Substitutions in a minibinder against a Balneola PhoU domain-containing protein

The starting design was a 71-residue, three-helix minibinder set against a largely helical surface of a PhoU domain-containing protein from Balneola sp. All structures and binding outcomes described here were computed, and none came from an assay.

Target sequence: MENRLTNKTMLQESKLNKLIASLNKLNHHILVMHNVIDTYVDVLMDLDPNSLEFVTDSYHKESLKYGELQKEIISLISSVETTEKENTIRSIVEYCESLGCFKIASDLEQLRVETKENANLMDQKHSKMINLLLFASSCNADTLKDIYSLADNNYKAYDASGQIDMNGIGIGLNHQV

Starting binder sequence: MSKKLTKKEALELIKEYKKEYEKAAEDYKKAKEKLEKEGKDTDDFMFGPTIVLGALLVIAAANLFKAPKNP

Backbone model:
């Protein structure tokens, strides 16, 4: 007599194949993100302001695609009916193995490992990029004379009895302690 | 797609998004480490929010570098 694989596995095979396809897409897109992040860091290190808009737009576009792929995969993982209350890719692999669906389980396990490794590397690169960007932003803000010149005008708000006359030139630099 | 902000507006957004990014990154790291110490599955953590939150921060910072002058 036919085993339990005839009907139940066939009903979910389409979902599992979509999950495999989406994980392939995500894994390839993570490699795109590696390149985009590396390029962004290069532009920041060279302080090339003319390229900055282009790499920012590229990073933004690809990050949005990454977010949409994440959302799709989370939905697909949740849609697979297993014995678990909450699915993970690992729990789906184990479920497929328990049903004797070893090809699907092997494909998912390979993608799980590859995607996890590539995502971990992406997270390391991304953290470095963000730290570099925040450092560069801090330096830019500290050296922007237009902003500090406008703040300098605020110190002239004292009344006449305690008036502090500015000498009209770069007073903030002269008061460093 | 770029959105033009004043330097003051860009600095305010950087400060706000930096705080959200750092909190999300720390929470994600702590949750992942906890699961790893318990020998549990960490697959869901490749789906953390830090890339998407980082995109908002990157856009705000890029406007700081491009802002031509205060209005």
């Amino acid at each position: 007599m036919e085993n339990r694989l005839t009907n139940k596995t066939m009903l979910q095979e389409s979902k599992l194949n979509k999950l495999i396809a989406s994980l392939n897409k995500l894994n390839h897109h993570i490699l795109v993100m590696h390149n985009v992040i590396d390029t962004y860091v290069d532009v920041l290190m060279d302080l090339d302001p003319n390229s900055l808009e282009f790499v920012t737009d590229s990073y933004h576009k690809e990050s949005l695609k990454y977010g949409e792929l994440q959302k799709e995969i989370i939905s697909l993982i949740s849609s697979v009916e297993t014995t678990e209350k909450e699915n993970t890719i690992r729990s789906i692999v184990e479920y497929c193995e328990s049903l004797g669906c070893f090809k699907i389980a092997s494909d998912l396990e390979q993608l799980r490992v590859e995607t996890k490794e590539n995502a971990n590397l992406m997270d390391q690169k991304h953290s470095k990029m963000i730290n570099l960007l925040l450092f560069a932003s801090s330096c830019n803000a500290d050296t922007l004379k237009d902003i500090y010149s406008l703040a300098d005008n605020n110190y002239k708000a004292y009344d006449a009895s305690g008036q502090i006359d500015m000498n009209g030139i770069g007073i903030g630099l002269n008061h460093q302690v | 797609m770029s959105k033009k902000l004043t330097k003051k507006e860009a600095l305010e957004l950087i400060k706000e998004y930096k705080k959200e990014y750092e909190k999300a990154a720390e929470d994600y790291k702590k949750a992942k480490e906890k699961l790893e110490k318990e020998g549990k599955d960490t697959d869901d953590f490749m789906f953390g929010p830090t890339i998407v939150l980082g995109a908002l921060l990157v856009i705000a910072a890029a406007n700081l570098f491009k802002a031509p002058k205060n209005p």

The binder's third helix laid I51, V58 and F65 along the target, against Y66, Y59 and L52 respectively. From its second helix, D43 formed a salt bridge with target R112, and F47 rested on target I73, I74 and I77. Its first helix placed Y21 against target H126 and I130. Each mutant was made from, and compared with, the best design so far, termed the reference. All substitutions were in the binder.

D44L was predicted to make the binder bind the target better. The aspartate had only grazed target N87 and T88, whereas the leucine lightly touched target I77. The pose shifted, and binder D43 gained a hydrogen bond to the backbone of target I89, so the benefit may have come from repositioning more than from direct packing. D44L was carried forward.

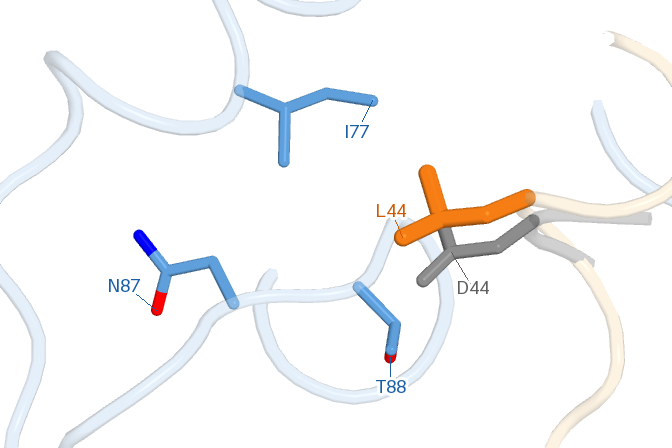
D44L beside target I77, N87 and T88, with the old side chain gray, the new one orange and target residues blue. Here and below, any dashes link polar atoms that lie close in one sampled model; the text follows the consensus of the predictions, so the two can differ.

Of the reference and the Y28F/F45V/A62L mutant, the better predicted binder was the mutant, by a wide margin. V45 settled against target K116, A119 and N120, where phenylalanine had found no lasting partner. L62 kept alanine's contact with target T56 and also reached L52 and E53. Position 28 made no steady contact either way. The added packing plausibly helped, although no substitution was isolated. This mutant became the reference.

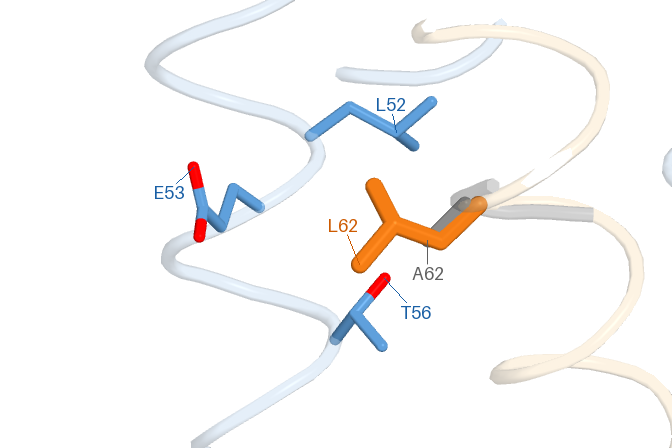
A62L with target L52, E53 and T56.

Following M46F/F47Y/L64Y, the target was expected to be bound far worse than by the reference. F46 took over the target's isoleucine patch (I73, I74, I77 and I89) from binder F47, giving up methionine's packing and the backbone hydrogen bonds to target Y66 and Q70. Y47 merely brushed target Q70, and Y64 kept target S137 but lost N140.

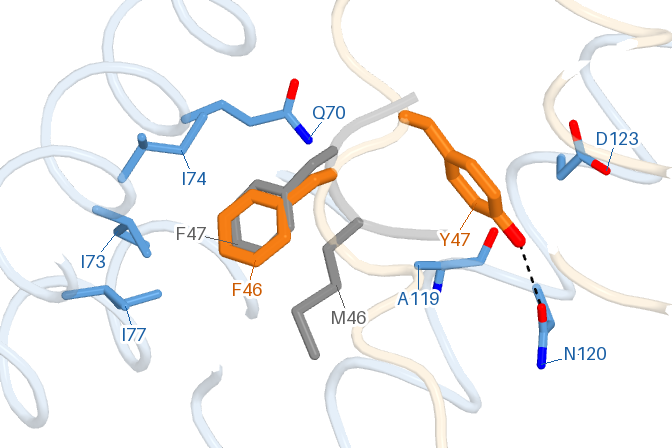
M46F and F47Y with target Q70, I73, I74 and I77.

Carrying D43Y/M46Q/F47W, the binder was predicted to bind far worse than the reference. Y43 lost the salt bridge to target R112, Q46 scarcely met the target, and W47 left the isoleucine patch for target Y66, M122 and H126. New salt bridges in the shifted pose apparently did not make up for the displaced second helix.

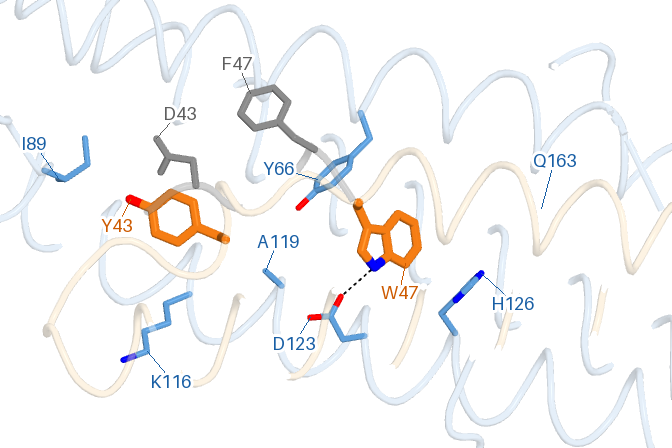
D43Y and F47W with target Y66, K116, D123 and H126, the old binder overlaid on the new pose.

F47W/A55L/L62Y made the binder's modelled binding much worse. Here W47 stayed on the isoleucine patch and added target L26 and Q70. L55 reached beyond target Y59 to target H60, S63 and L64, while Y62 kept leucine's partners. All the new side chains were larger and the pose moved, which suggested crowding, though no single site could be blamed.

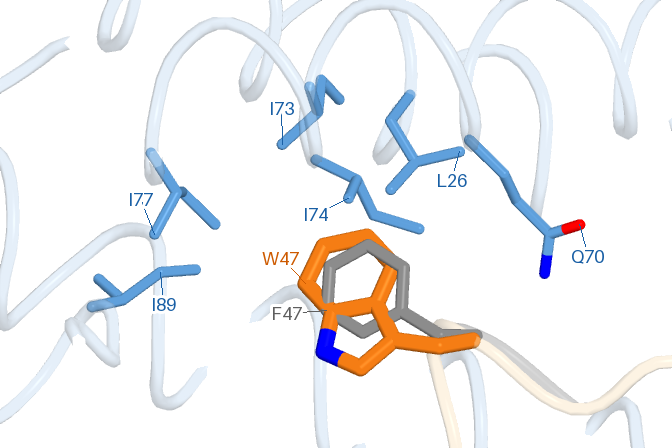
F47W with target L26, Q70, I73, I74, I77 and I89.

Between the reference and the G54V/V58M/I59N mutant, the predictions strongly favored the reference. V54 pressed on target Y59, H126 and I130, which glycine had hardly touched. M58 exchanged target T56 for M129, and N59 remained on target H60. In the altered pose, binder Y21 lost its hydrogen bond and packing with target H126, perhaps because added bulk under the third helix displaced the first.

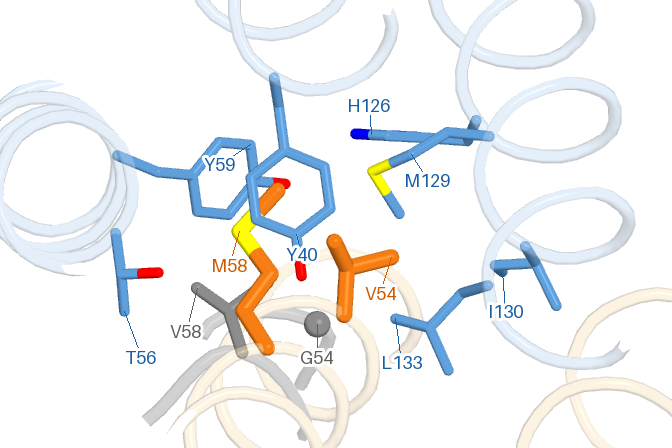
V58M and G54V with target Y40, Y59, H126, M129 and I130.

Following L64Y alone, the target was predicted to be bound about as well as by the reference. The tyrosine traded packing on target N140 for a hydrogen bond to the backbone of target S137. It was not retained, but the result pointed to M46F and F47Y as the likelier source of the earlier loss with M46F/F47Y/L64Y.

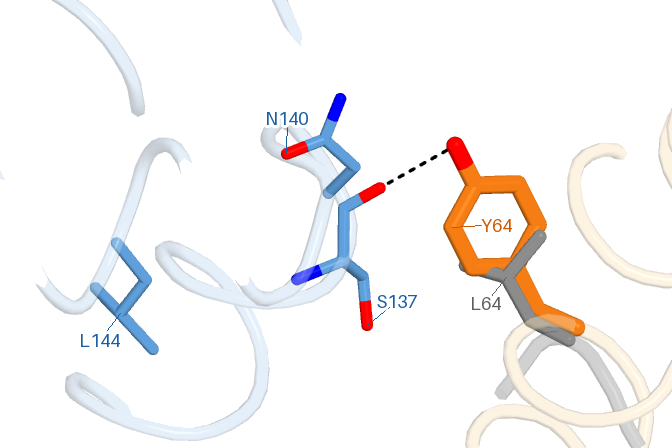
L64Y with target S137, N140 and L144.

Carrying D43F, the binder was computed to bind far worse than the reference. The ring packed broadly, including on target L23, L26 and I89, but could not pair with the charge of target R112. As the pose shifted, binder V45 came away from target A119 and N120, and binder M46 from target L26. The aspartate probably helped hold this helix where its neighbors fitted.

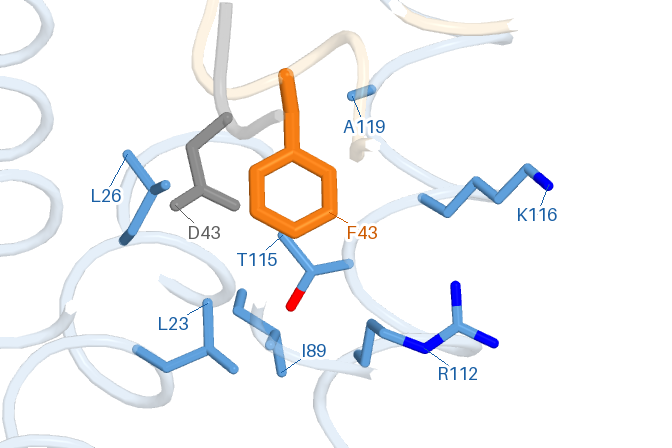
D43F with target L23, L26, I89 and R112, the old binder overlaid on the new pose.

A55Y weakened predicted binding. The tyrosine kept alanine's contact with target Y59 and added H60, so the contacts did not explain the decline. Limited room at this position would be consistent with both this result and the mutant containing A55L.

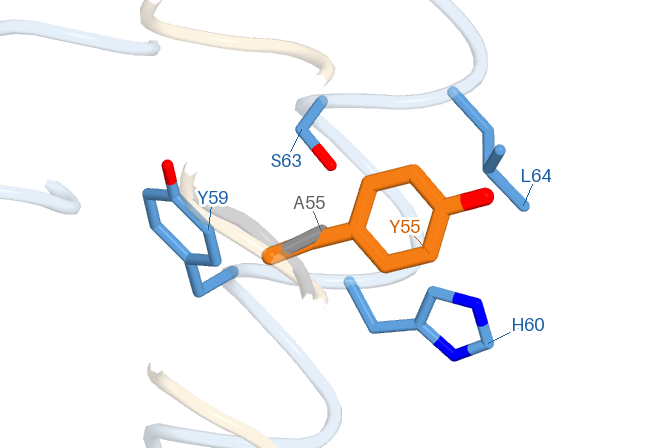
A55Y with target Y59, H60, S63 and L64.

Of the reference and the E12M/L57A/V58I mutant, the reference was by far the better predicted binder. The mutant could not be placed reliably, leaving its contacts unknown. In the reference, E12 had no steady partner, L57 lay on target I130, and V58 fitted against target Y40, T56 and Y59. Shortening L57 or enlarging V58 may have spoiled that fit.

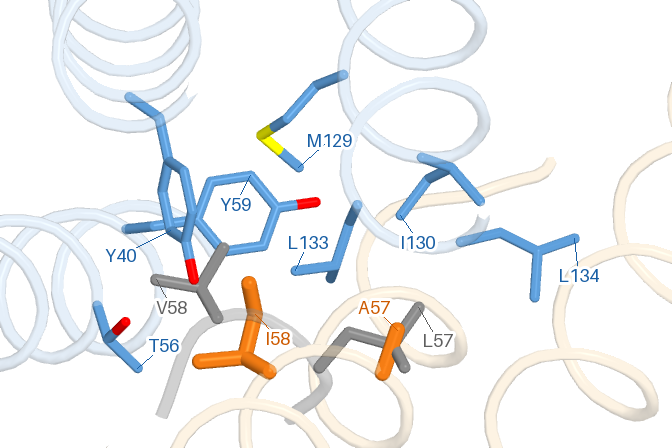
V58I and L57A with target Y40, T56, Y59 and I130.

Following E22K/F47L/V58K, the target was expected to be bound much more weakly than by the reference, and no dependable pose emerged. E22 had only skimmed target L134, whereas F47 and V58 had occupied largely nonpolar sites. Leucine may have covered the isoleucine patch less fully, and burying a lysine beside target Y40 and Y59 would probably be costly.

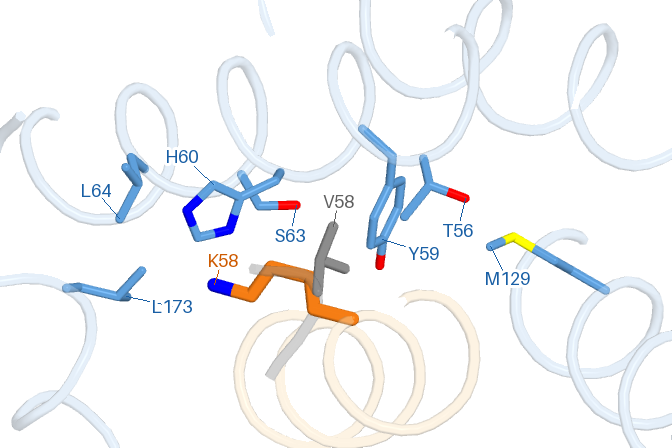
V58K with target T56, Y59, H60 and M129.

Carrying K7M/L11M/F65M, the binder was modelled as binding far worse than the reference. M7 firmed up a marginal contact with target L144, but M11 lost leucine's contact with target A141. M65 held target L52 and A136 while losing S137 and N140, possibly because a flexible chain could not cover the same surface as a flat ring.

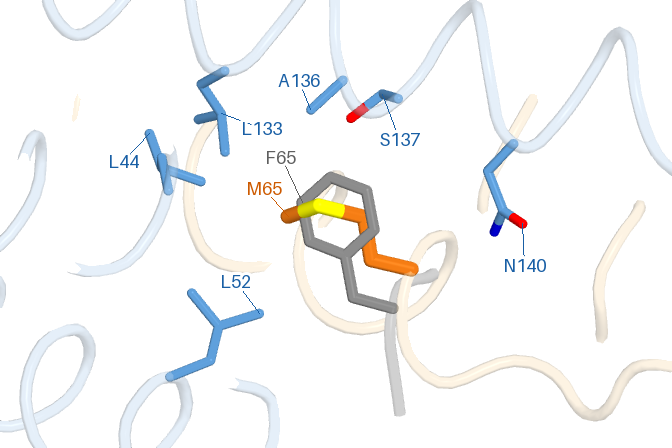
F65M with target L52, A136, S137 and N140.

I51K made the binder's predicted binding far worse. In a shifted pose, the lysine kept the backbone hydrogen bond to target Y59 and the packing on target Y66, M122 and H126, lost target S63, and formed a salt bridge with target D123. That ion pair probably did not repay the cost of stripping water from a charge in a site suited to isoleucine.

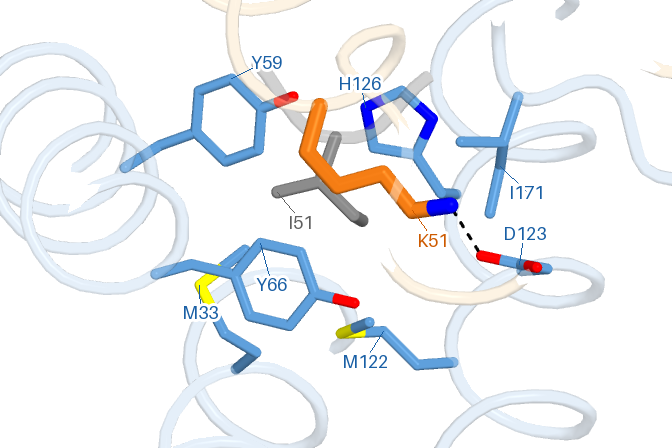
I51K with target Y59, Y66, M122, D123 and H126.

Between the reference and the Y21M/D41E/T42W mutant, the much stronger computed binder was the reference. The mutant's placement was too uncertain to assign contacts. Methionine lacked the ring and hydroxyl with which Y21 had engaged target H126. Glutamate lengthened a side chain that had paired with target R112 and K116, and tryptophan added bulk where T42 had just reached target K116. Any of these could have contributed.

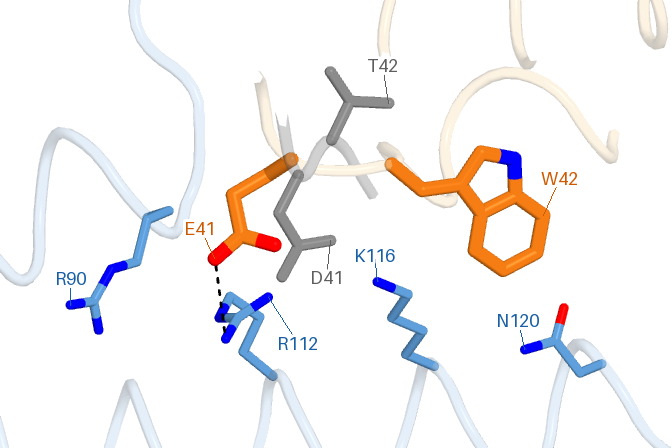
D41E and T42W with target R90, R112, K116 and N120.

Following L11F/Y21L/V45N, the target was predicted to be bound far worse than by the reference, with no trustworthy pose. L11 had rested on target A141, and V45 on target K116, A119 and N120, where a polar amide might fit poorly. Both mutants lacking Y21 fared badly, hinting at a role for its hydrogen bond to target H126, but neither isolated it.

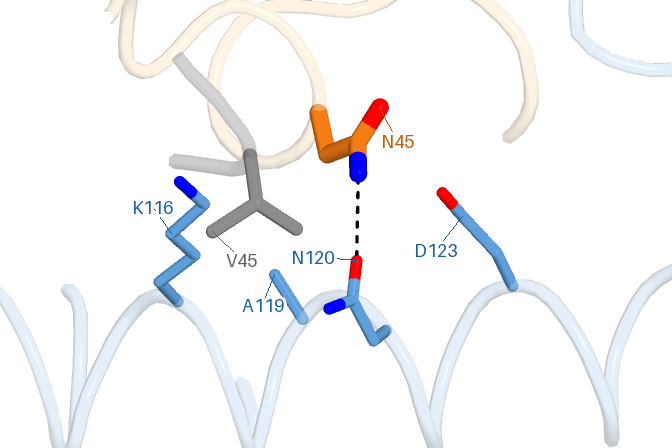
V45N with target K116, A119, N120 and D123.

Carrying K7I/I14E/D41N, the binder was predicted to bind better than the reference. K7 and I14 had made only glancing contacts, whereas I7 packed against target Y148 and Y155, and E14 hydrogen-bonded to target S137. N41 gave up the salt bridges to target R112 and K116. The pose shifted, adding backbone hydrogen bonds from binder A55 and L64 to target Y59 and N140, respectively. The gains apparently outweighed any losses, although individual contributions were unresolved, and all three substitutions were kept.

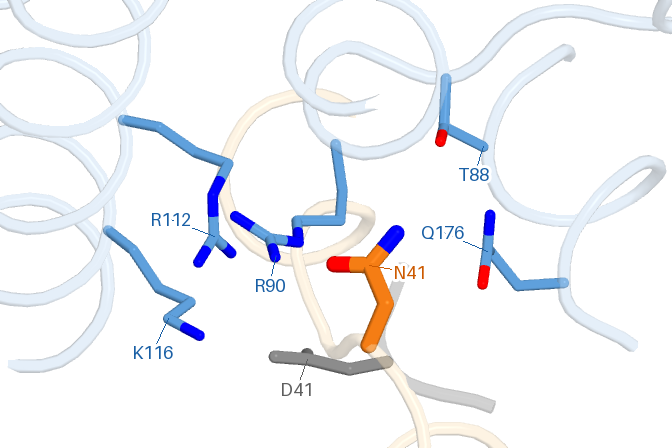
D41N with target T88, R90, R112 and K116.

The best design overall thus combined K7I, I14E, Y28F, D41N, D44L, F45V and A62L. It was predicted to bind far better than the starting design, with a confidently modelled interface.

Final binder sequence: MSKKLTIKEALELEKEYKKEYEKAAEDFKKAKEKLEKEGKNTDLVMFGPTIVLGALLVIAALNLFKAPKNP

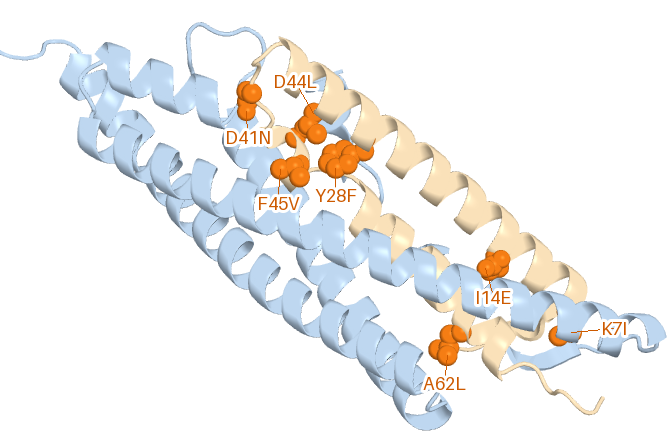
The final complex, with the target pale blue, the binder pale orange and side chains that differ from the start as orange spheres.

For this target, the predictions favored a binder with aspartate at 43 facing target R112 and a nonpolar side chain such as isoleucine at 51, along with leucine at 44 and a small residue at 55, each supported by a single substitution. Combined mutants suggested keeping binder M46 and F47 at and beside the isoleucine patch, a compact V58 against target Y40 and Y59, and aromatic residues at 21 and 65. They also favored aliphatic packing at binder positions 7, 45 and 62, and a hydrogen-bonding partner for target S137 at 14. The predictions disfavored lysine in the nonpolar sites, aromatic rings at 43 and 55, and combinations that enlarged already packed residues at 46, 47 or 58, even when new contacts appeared.